Side-chain replacements in a minibinder designed against CheW

An isoleucine on a strand of the chemotaxis protein CheW, from Spongiibacteraceae, offers a branched hydrocarbon surface against which an 80-residue minibinder rests its phenylalanine rings. All structures and binding outcomes described here are computed rather than measured.

Target sequence: MSHADIMAGSNAESDSKQYLTFYLNGEEYGVEILRVQGIQGWDTVTPIPHSPEYILGVMNLRGAIVPIIDLRKRFNMPDMDIGKTTVIIVVKTHNDGESRTIGMVTDAVSEVYSIDENALQPLPDFGGSVSSEFVKGLSTIEDKMLILLDIDRLLDIRDKLAPNSQSSAA

Starting binder sequence: RKKLPLSKKYKRFLILFKYLSKDDDELDFMFRDEDGSLVQFSSEVVNGIRRYSIRMRSADDENENFDDDNYYEYVEEEPV

Computed backbone of the complex, before any changes:
Amino acid sequence: MSHADIMAGSNAESDSKQYLTFYLNGEEYGVEILRVQGIQGWDTVTPIPHSPEYILGVMNLRGAIVPIIDLRKRFNMPDMDIGKTTVIIVVKTHNDGESRTIGMVTDAVSEVYSIDENALQPLPDFGGSVSSEFVKGLSTIEDKMLILLDIDRLLDIRDKLAPNSQSSAA
Amino acid sequence: RKKLPLSKKYKRFLILFKYLSKDDDELDFMFRDEDGSLVQFSSEVVNGIRRYSIRMRSADDENENFDDDNYYEYVEEEPV
Repeated sequence: MSHADIMAGSNAESDSKQYLTFYLNGEEYGVEILRVQGIQGWDTVTPIPHSPEYILGVMNLRGAIVPIIDLRKRFNMPDMDIGKTTVIIVVKTHNDGESRTIGMVTDAVSEVYSIDENALQPLPDFGGSVSSEFVKGLSTIEDKMLILLDIDRLLDIRDKLAPNSQSSAA
Repeated sequence: RKKLPLSKKYKRFLILFKYLSKDDDELDFMFRDEDGSLVQFSSEVVNGIRRYSIRMRSADDENENFDDDNYYEYVEEEPV
């Protein structure tokens, strides 16, 4: 069985892009699953001095130093208590031909959905909680609203890390 | 180990996990699901056979990994 056969056999209902969804503060968000490199439970994060509050620090993932972003702080949400369902979703971002691996702290992983990006709705005016520049759009599935993230804009931290953070990589 | 019956949710995750695994000979996701179950999706290639595994521990199991064999498992294999 080839990769083409597998995709063709599975796509009658799912020609759209696939999204991994997760919860933040009771709302459901999504990232493209092709950007996902890993999903793991909460573990100790090493703080980075002089970084923005939403950059919790770094984690050593199989020899790579991966920045860990607190999405609640990035969106100015109330602080989240770390619980048993707290999940770090590791994603790959692309900016100006460079890619970077970044971990996002979330309340829990939720589902995988097929989403038609041609049918996305614009972000309504929420009064400033989530900046529209970080959102691809909204999708409604089974009477739930999903907020689909533009992780390349959301996780663009190129100017926010200490200049020599890479020199401490093992 | 007991056989893990696949829910609709885990079937969807497996389909997408297989898709992602085509570009990575060994891919592994491990997380605690909403109901508290510890879940691991893994893929490996041994001797020309790709093996997909979903492992699950119920919410009341204190183990945080799958280093023993006291868990539920679904396995699917295919030639590479």

That isoleucine is target I39, met by F29 and F31 of the binder's first strand. The binder's first helix presents K9, F13 and L16, and the loop after the strand presents E34. Each variant is made from, and compared with, the best design so far, called the parent. Replacements are always in the binder.

The first variant combines L to A at position 16, F to I at position 29 and E to W at position 34. The original residues touch target I33, target G38 and I39, and target Y23, respectively. Binding-wise, the variant is predicted to be about unchanged. A16 adds target V112, I29 loses G38, W34 meets Y23 without the glutamate's hydrogen bond, and binder R12 gains a salt bridge to target E142. Gains and losses may cancel, and the parent stays.

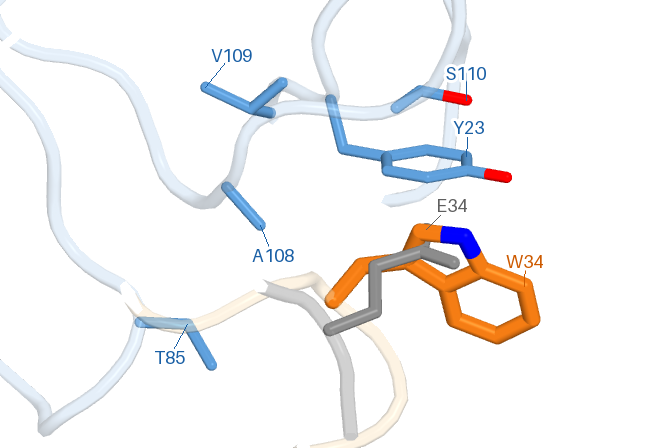
E to W at position 34 near target Y23, T85 and A108, with the old side chain gray, the new one orange and target residues blue. These views use one predicted model apiece and draw its polar contacts as dashes; the text counts only contacts that most of the models share.

The next replacement is E to L at position 34 alone, removing the hydrogen bond to target Y23. In terms of predicted binding, it is an improvement over the parent. L34 lies against target Y23, T85 and A108, so nonpolar packing probably serves this patch better than a carboxylate that is costly to strip of water. L34 is carried forward.

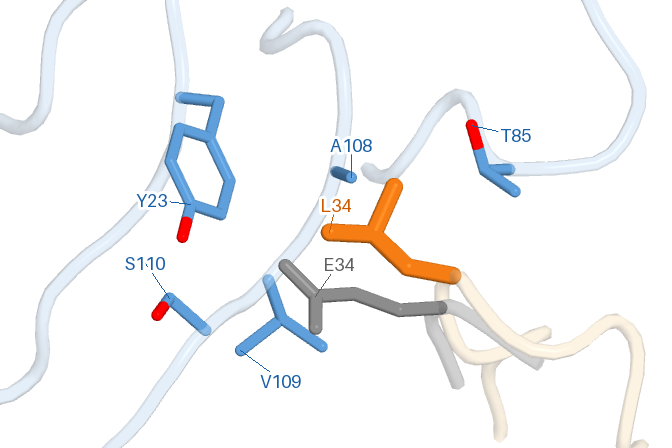
E to L at position 34, with target Y23, T85 and A108.

F to K at position 13 is paired with E to W at position 26. F13 covers target L20 and V109 through V112, while E26, on the strand, only grazes target R62. The pair is expected to lower affinity sharply. No reliable bound arrangement emerges. A charge on a largely nonpolar patch is a plausible cause, although W26 may contribute.

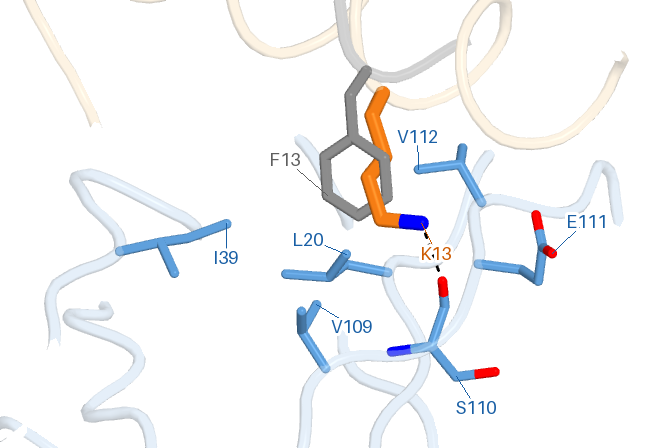
F to K at position 13, with target L20, V109 and V112.

Another variant takes F to D at position 13 and F to G at position 29, removing the rings from that same patch and from target G38 and I39. This leaves a much weaker binder in the prediction, with no settled placement. Neither aspartate nor glycine is likely to make up the lost packing, and glycine may also loosen the strand.

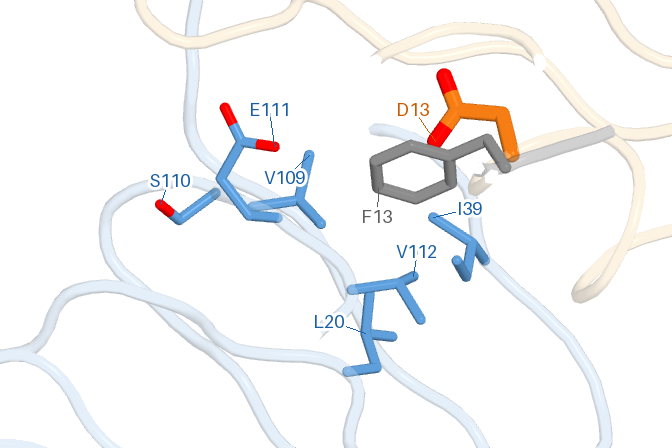
F to D at position 13, with target L20, I39 and V112.

R to L at position 32 and L to K at position 34 alter a strand residue lying against target K84 and the loop residue on target Y23, T85 and A108. Predicted affinity after these replacements is reduced. L32 still meets K84, but K34 keeps only Y23. The smaller loop contact may matter, though neither replacement is tested alone.

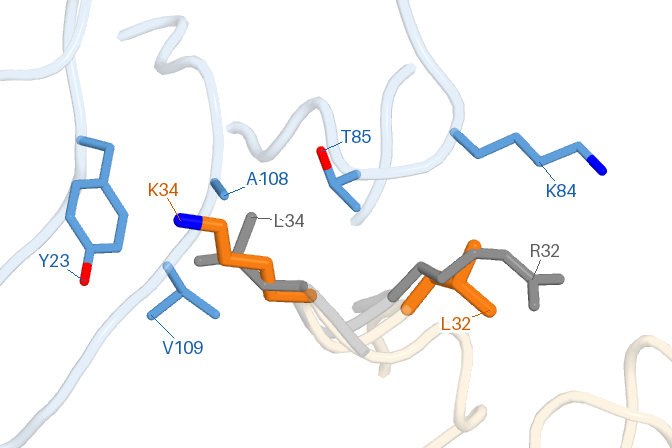
R to L at position 32 and L to K at position 34, with target Y23, K84 and T85.

F to D at position 13 returns, now with F to M at position 31. In the parent, F13 occupies the patch around target V112, and F31 rests on target I39, V87 and V109. For the modelled complex, this is a strongly affinity-reducing change. The binder cannot be placed with confidence, perhaps because a carboxylate and a flexible chain substitute poorly for broad rings.

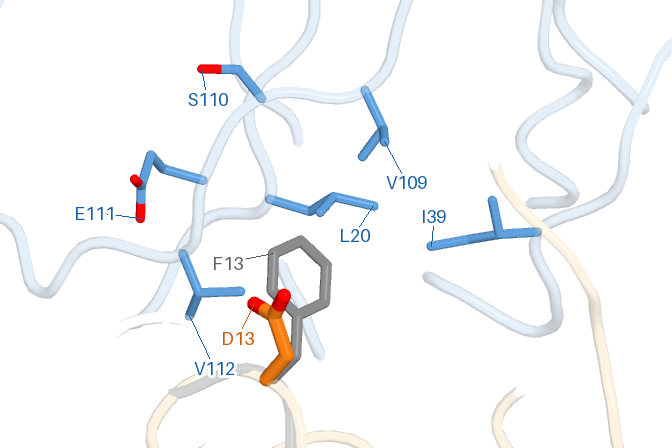
F to D at position 13, laid onto the parent's pose, with target L20, E111 and V112.

R to E at position 12 reverses a helix charge that pairs with target E111 and E142, while L to Y at position 34 enlarges the residue on target Y23, T85 and A108. Binding-wise, the variant is computed to be essentially unchanged. E12 loses the salt bridges but still touches target V112, and Y34 keeps Y23 and A108. The bridges appear dispensable, unless tyrosine compensates. Neither replacement is retained.

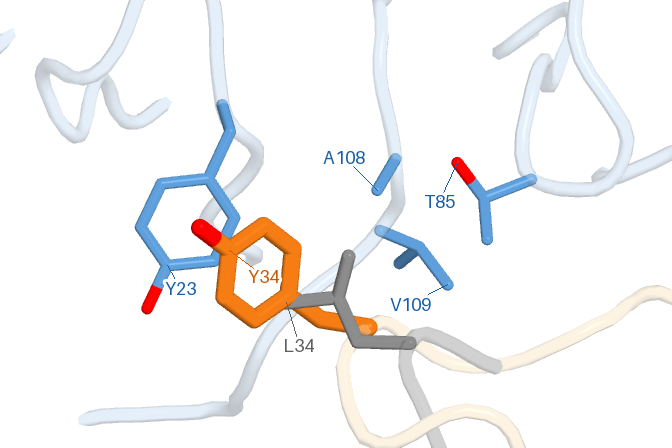
L to Y at position 34, with target Y23, T85 and A108.

L to I at position 16 and F to G at position 31 change the helix contact with target I33 and the strand contact with target I39, V87 and V109. In terms of predicted binding, this is a large step backward. There is no dependable complex to inspect, but deleting the ring seems a likelier cause than rebranching the leucine.

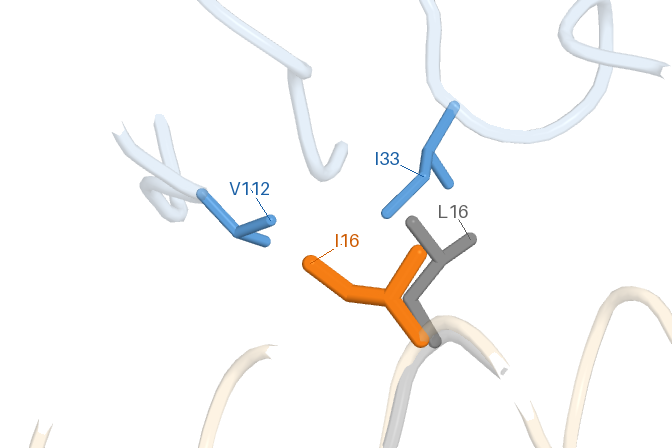
L to I at position 16, laid onto the parent's pose, with target I33 and V112.

Within the helix, K to G at position 9 accompanies L to F at position 20. K9 hydrogen-bonds to the backbone of target S110, and binder L20 touches target V36. These replacements are expected to lower affinity greatly, and the binding geometry becomes uncertain. Glycine could destabilize the helix, or phenylalanine could crowd the target surface.

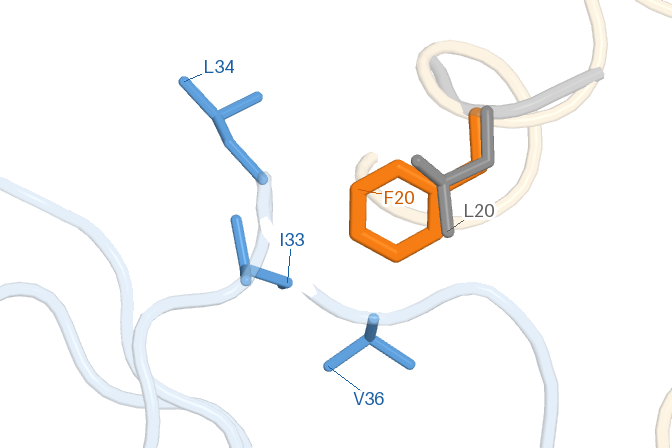
L to F at position 20, laid onto the parent's pose, with target I33, L34 and V36.

F to L at position 13 and L to W at position 16 move aromatic bulk one helical turn, from the patch around target V112 to the residue touching target I33. The result is predicted to be a much stronger binder. L13 keeps only V112, but W16 spreads across target I33, V36, G38 and I39 and hydrogen-bonds to the backbone of I33 and V36. The indole, a broad ring with a hydrogen-bond donor, plausibly drives the gain, although it is not isolated. Elsewhere, binder F31 gains target Q40, while binder L34 loses target T85 and A108. Both replacements are carried forward.

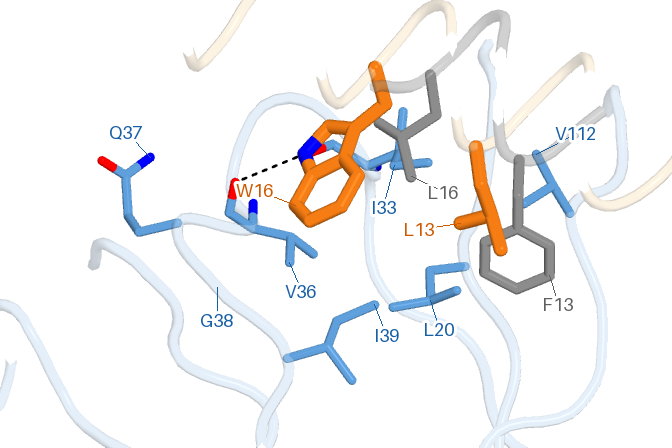
F to L at position 13 and L to W at position 16, with target I33, V36, I39 and V112.

The following variant joins F to L at position 17, R to Y at position 32 and S to P at position 58. R32 touches target K84, whereas F17 in the helix and S58 in a loop make no persistent target contact. Computed affinity after these replacements is improved. Y32 stays on K84, L17 and P58 remain out of steady contact, and binder L34 gains target S110. A ring may suit the lysine's hydrocarbon stem, but the contacts do not settle the cause. All three replacements enter the parent.

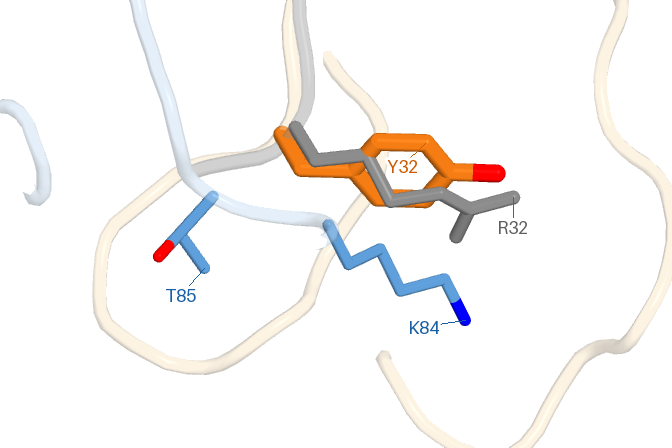
R to Y at position 32, with target K84 and T85.

K to Q at position 9 is combined with L to F at position 20. K9 still bonds to the target S110 backbone, and binder L20 now lies against target Q37. In the modelled complex, the change is strongly affinity-reducing and leaves no clear docking position. F20 is common to this variant and the earlier one carrying G9, but both also remove K9, so the effects cannot be separated.

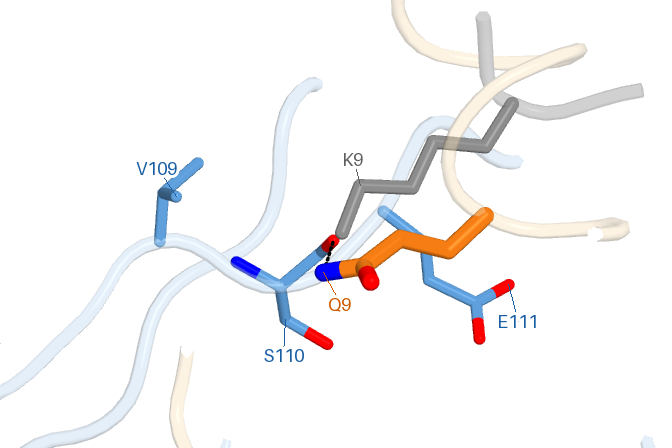
K to Q at position 9, with target V109, S110 and E111.

L to V at position 20, F to V at position 31 and Y to Q at position 32 shrink the residues on target Q37, on target I39, Q40, V87 and V109, and on target K84, respectively. Binding-wise, the variant is predicted to be severely impaired. It finds no convincing fit, probably because the smaller side chains cover too little surface.

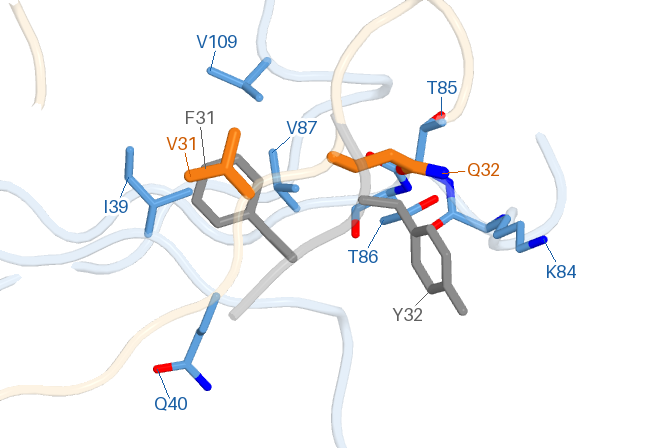
F to V at position 31 and Y to Q at position 32, laid onto the parent's pose, with target I39, K84 and V87.

K to M at position 9 and R to M at position 12 remove hydrogen bonds to the backbone of target S110 and V112. In terms of predicted binding, this is neither a clear gain nor a clear loss, and the parent stands. M9 lies along target V109, S110 and E111, and M12 meets target Q18 and V112. Packing by long side chains can apparently stand in for these polar contacts.

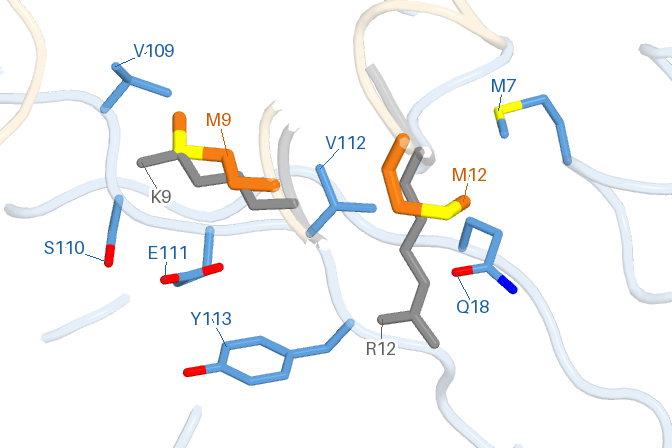
K to M at position 9 and R to M at position 12, with target Q18, S110 and V112.

L to H at position 13 and F to V at position 29 affect the contacts with target V112 and with target G38 and I39. Together they are expected to lower affinity substantially. The binder shifts: H13 bonds to the target S110 backbone, V29 keeps only I39, and binder K9, R12 and W16 lose their hydrogen bonds to target S110, V112 and V36. Weaker nonpolar anchoring may allow the helix to slip.

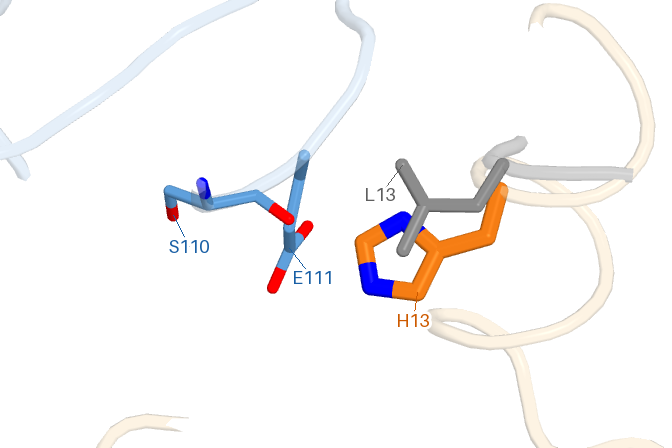
L to H at position 13, with the parent laid onto the variant's pose beside target S110 and E111.

M to R at position 30 comes with L to K at position 34. M30, on the strand, only brushes target I39 through G41, while binder L34 touches target Y23 and S110. The prediction is a roughly equal binder, so neither is adopted. R30 forms a main-chain hydrogen bond with target G41, and K34 bonds to S110 and pairs with target E111. Repulsion from nearby target K144 may offset these gains.

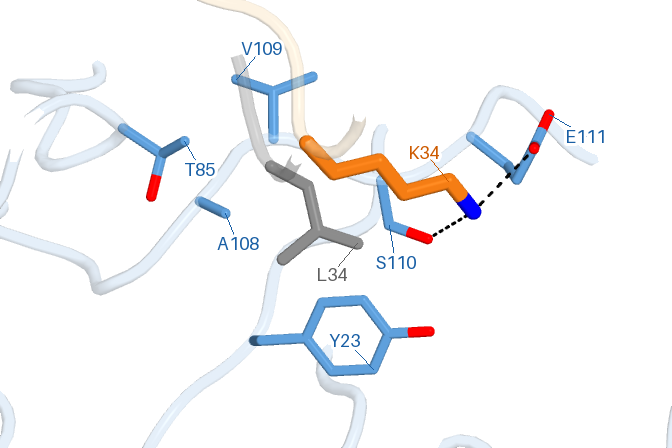
L to K at position 34, with target Y23, S110 and E111.

L to I at position 4 changes a loop residue with no lasting target contact, and Y to L at position 32 changes the ring on target K84. Predicted affinity after the pair is reduced. I4 still has no steady partner, L32 keeps K84, and binder F31 loses target Q40. Both variants carrying L32 fare worse, which suggests, without isolating it, that leucine fits poorly here.

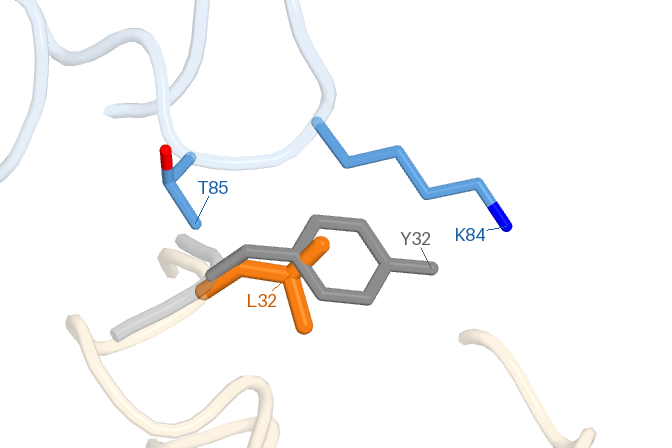
Y to L at position 32, with target K84 and T85.

F to M at position 31 and L to V at position 34 alter the residues on target I39, Q40, V87 and V109 and on target Y23 and S110. For the computed complex, this is a strongly affinity-reducing change. M31 retains only I39 and V109, and V34 only Y23. The lost coverage is a likely cause, consistent with every other variant lacking F31.

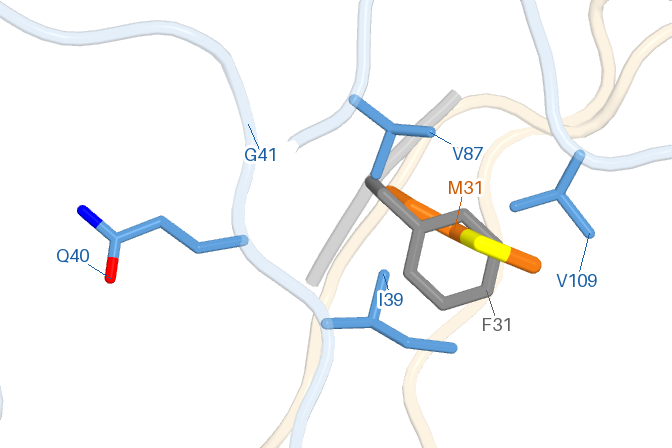
F to M at position 31, with target I39, Q40, V87 and V109.

The best design overall therefore carries L13, W16, L17, Y32, L34 and P58. It is predicted to bind far better than the starting design, and its interface is modelled with confidence.

Final binder sequence: RKKLPLSKKYKRLLIWLKYLSKDDDELDFMFYDLDGSLVQFSSEVVNGIRRYSIRMRPADDENENFDDDNYYEYVEEEPV

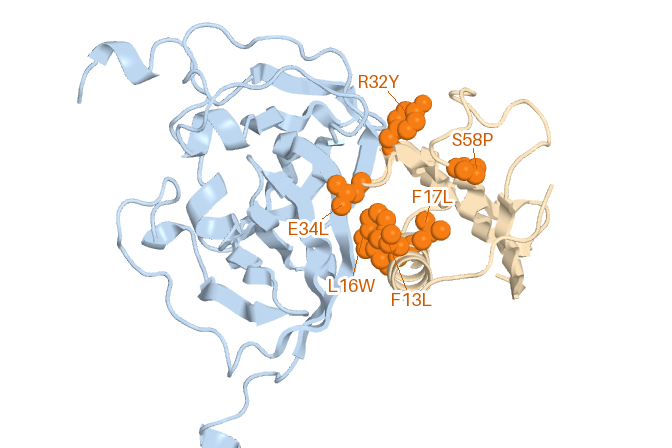
The final complex, with the target pale blue, the binder pale orange and side chains that differ from the start as orange spheres.

The predictions favor an aromatic core around target I39. Binder W16 covers target I33, V36, G38 and I39 and bonds to the V36 backbone, binder F29 lies over G38 and I39, and binder F31 spans I39, Q40, V87 and V109. Around this core they favor a nonpolar residue at position 13 against target V112, leucine at position 20 beside target Q37, tyrosine at position 32 on target K84, and leucine over glutamate at position 34 beside target Y23. Only the last preference rests on a single replacement.

Positions 9 and 12 need not be charged, since methionines are tolerated there together, and position 34 accepts tyrosine or lysine in some combinations. With the caution that these changes come alongside others, the predictions disfavor polar or charged residues at position 13, phenylalanine at position 20, glycine or valine at position 29, leucine at position 32, and loss of the ring at position 31.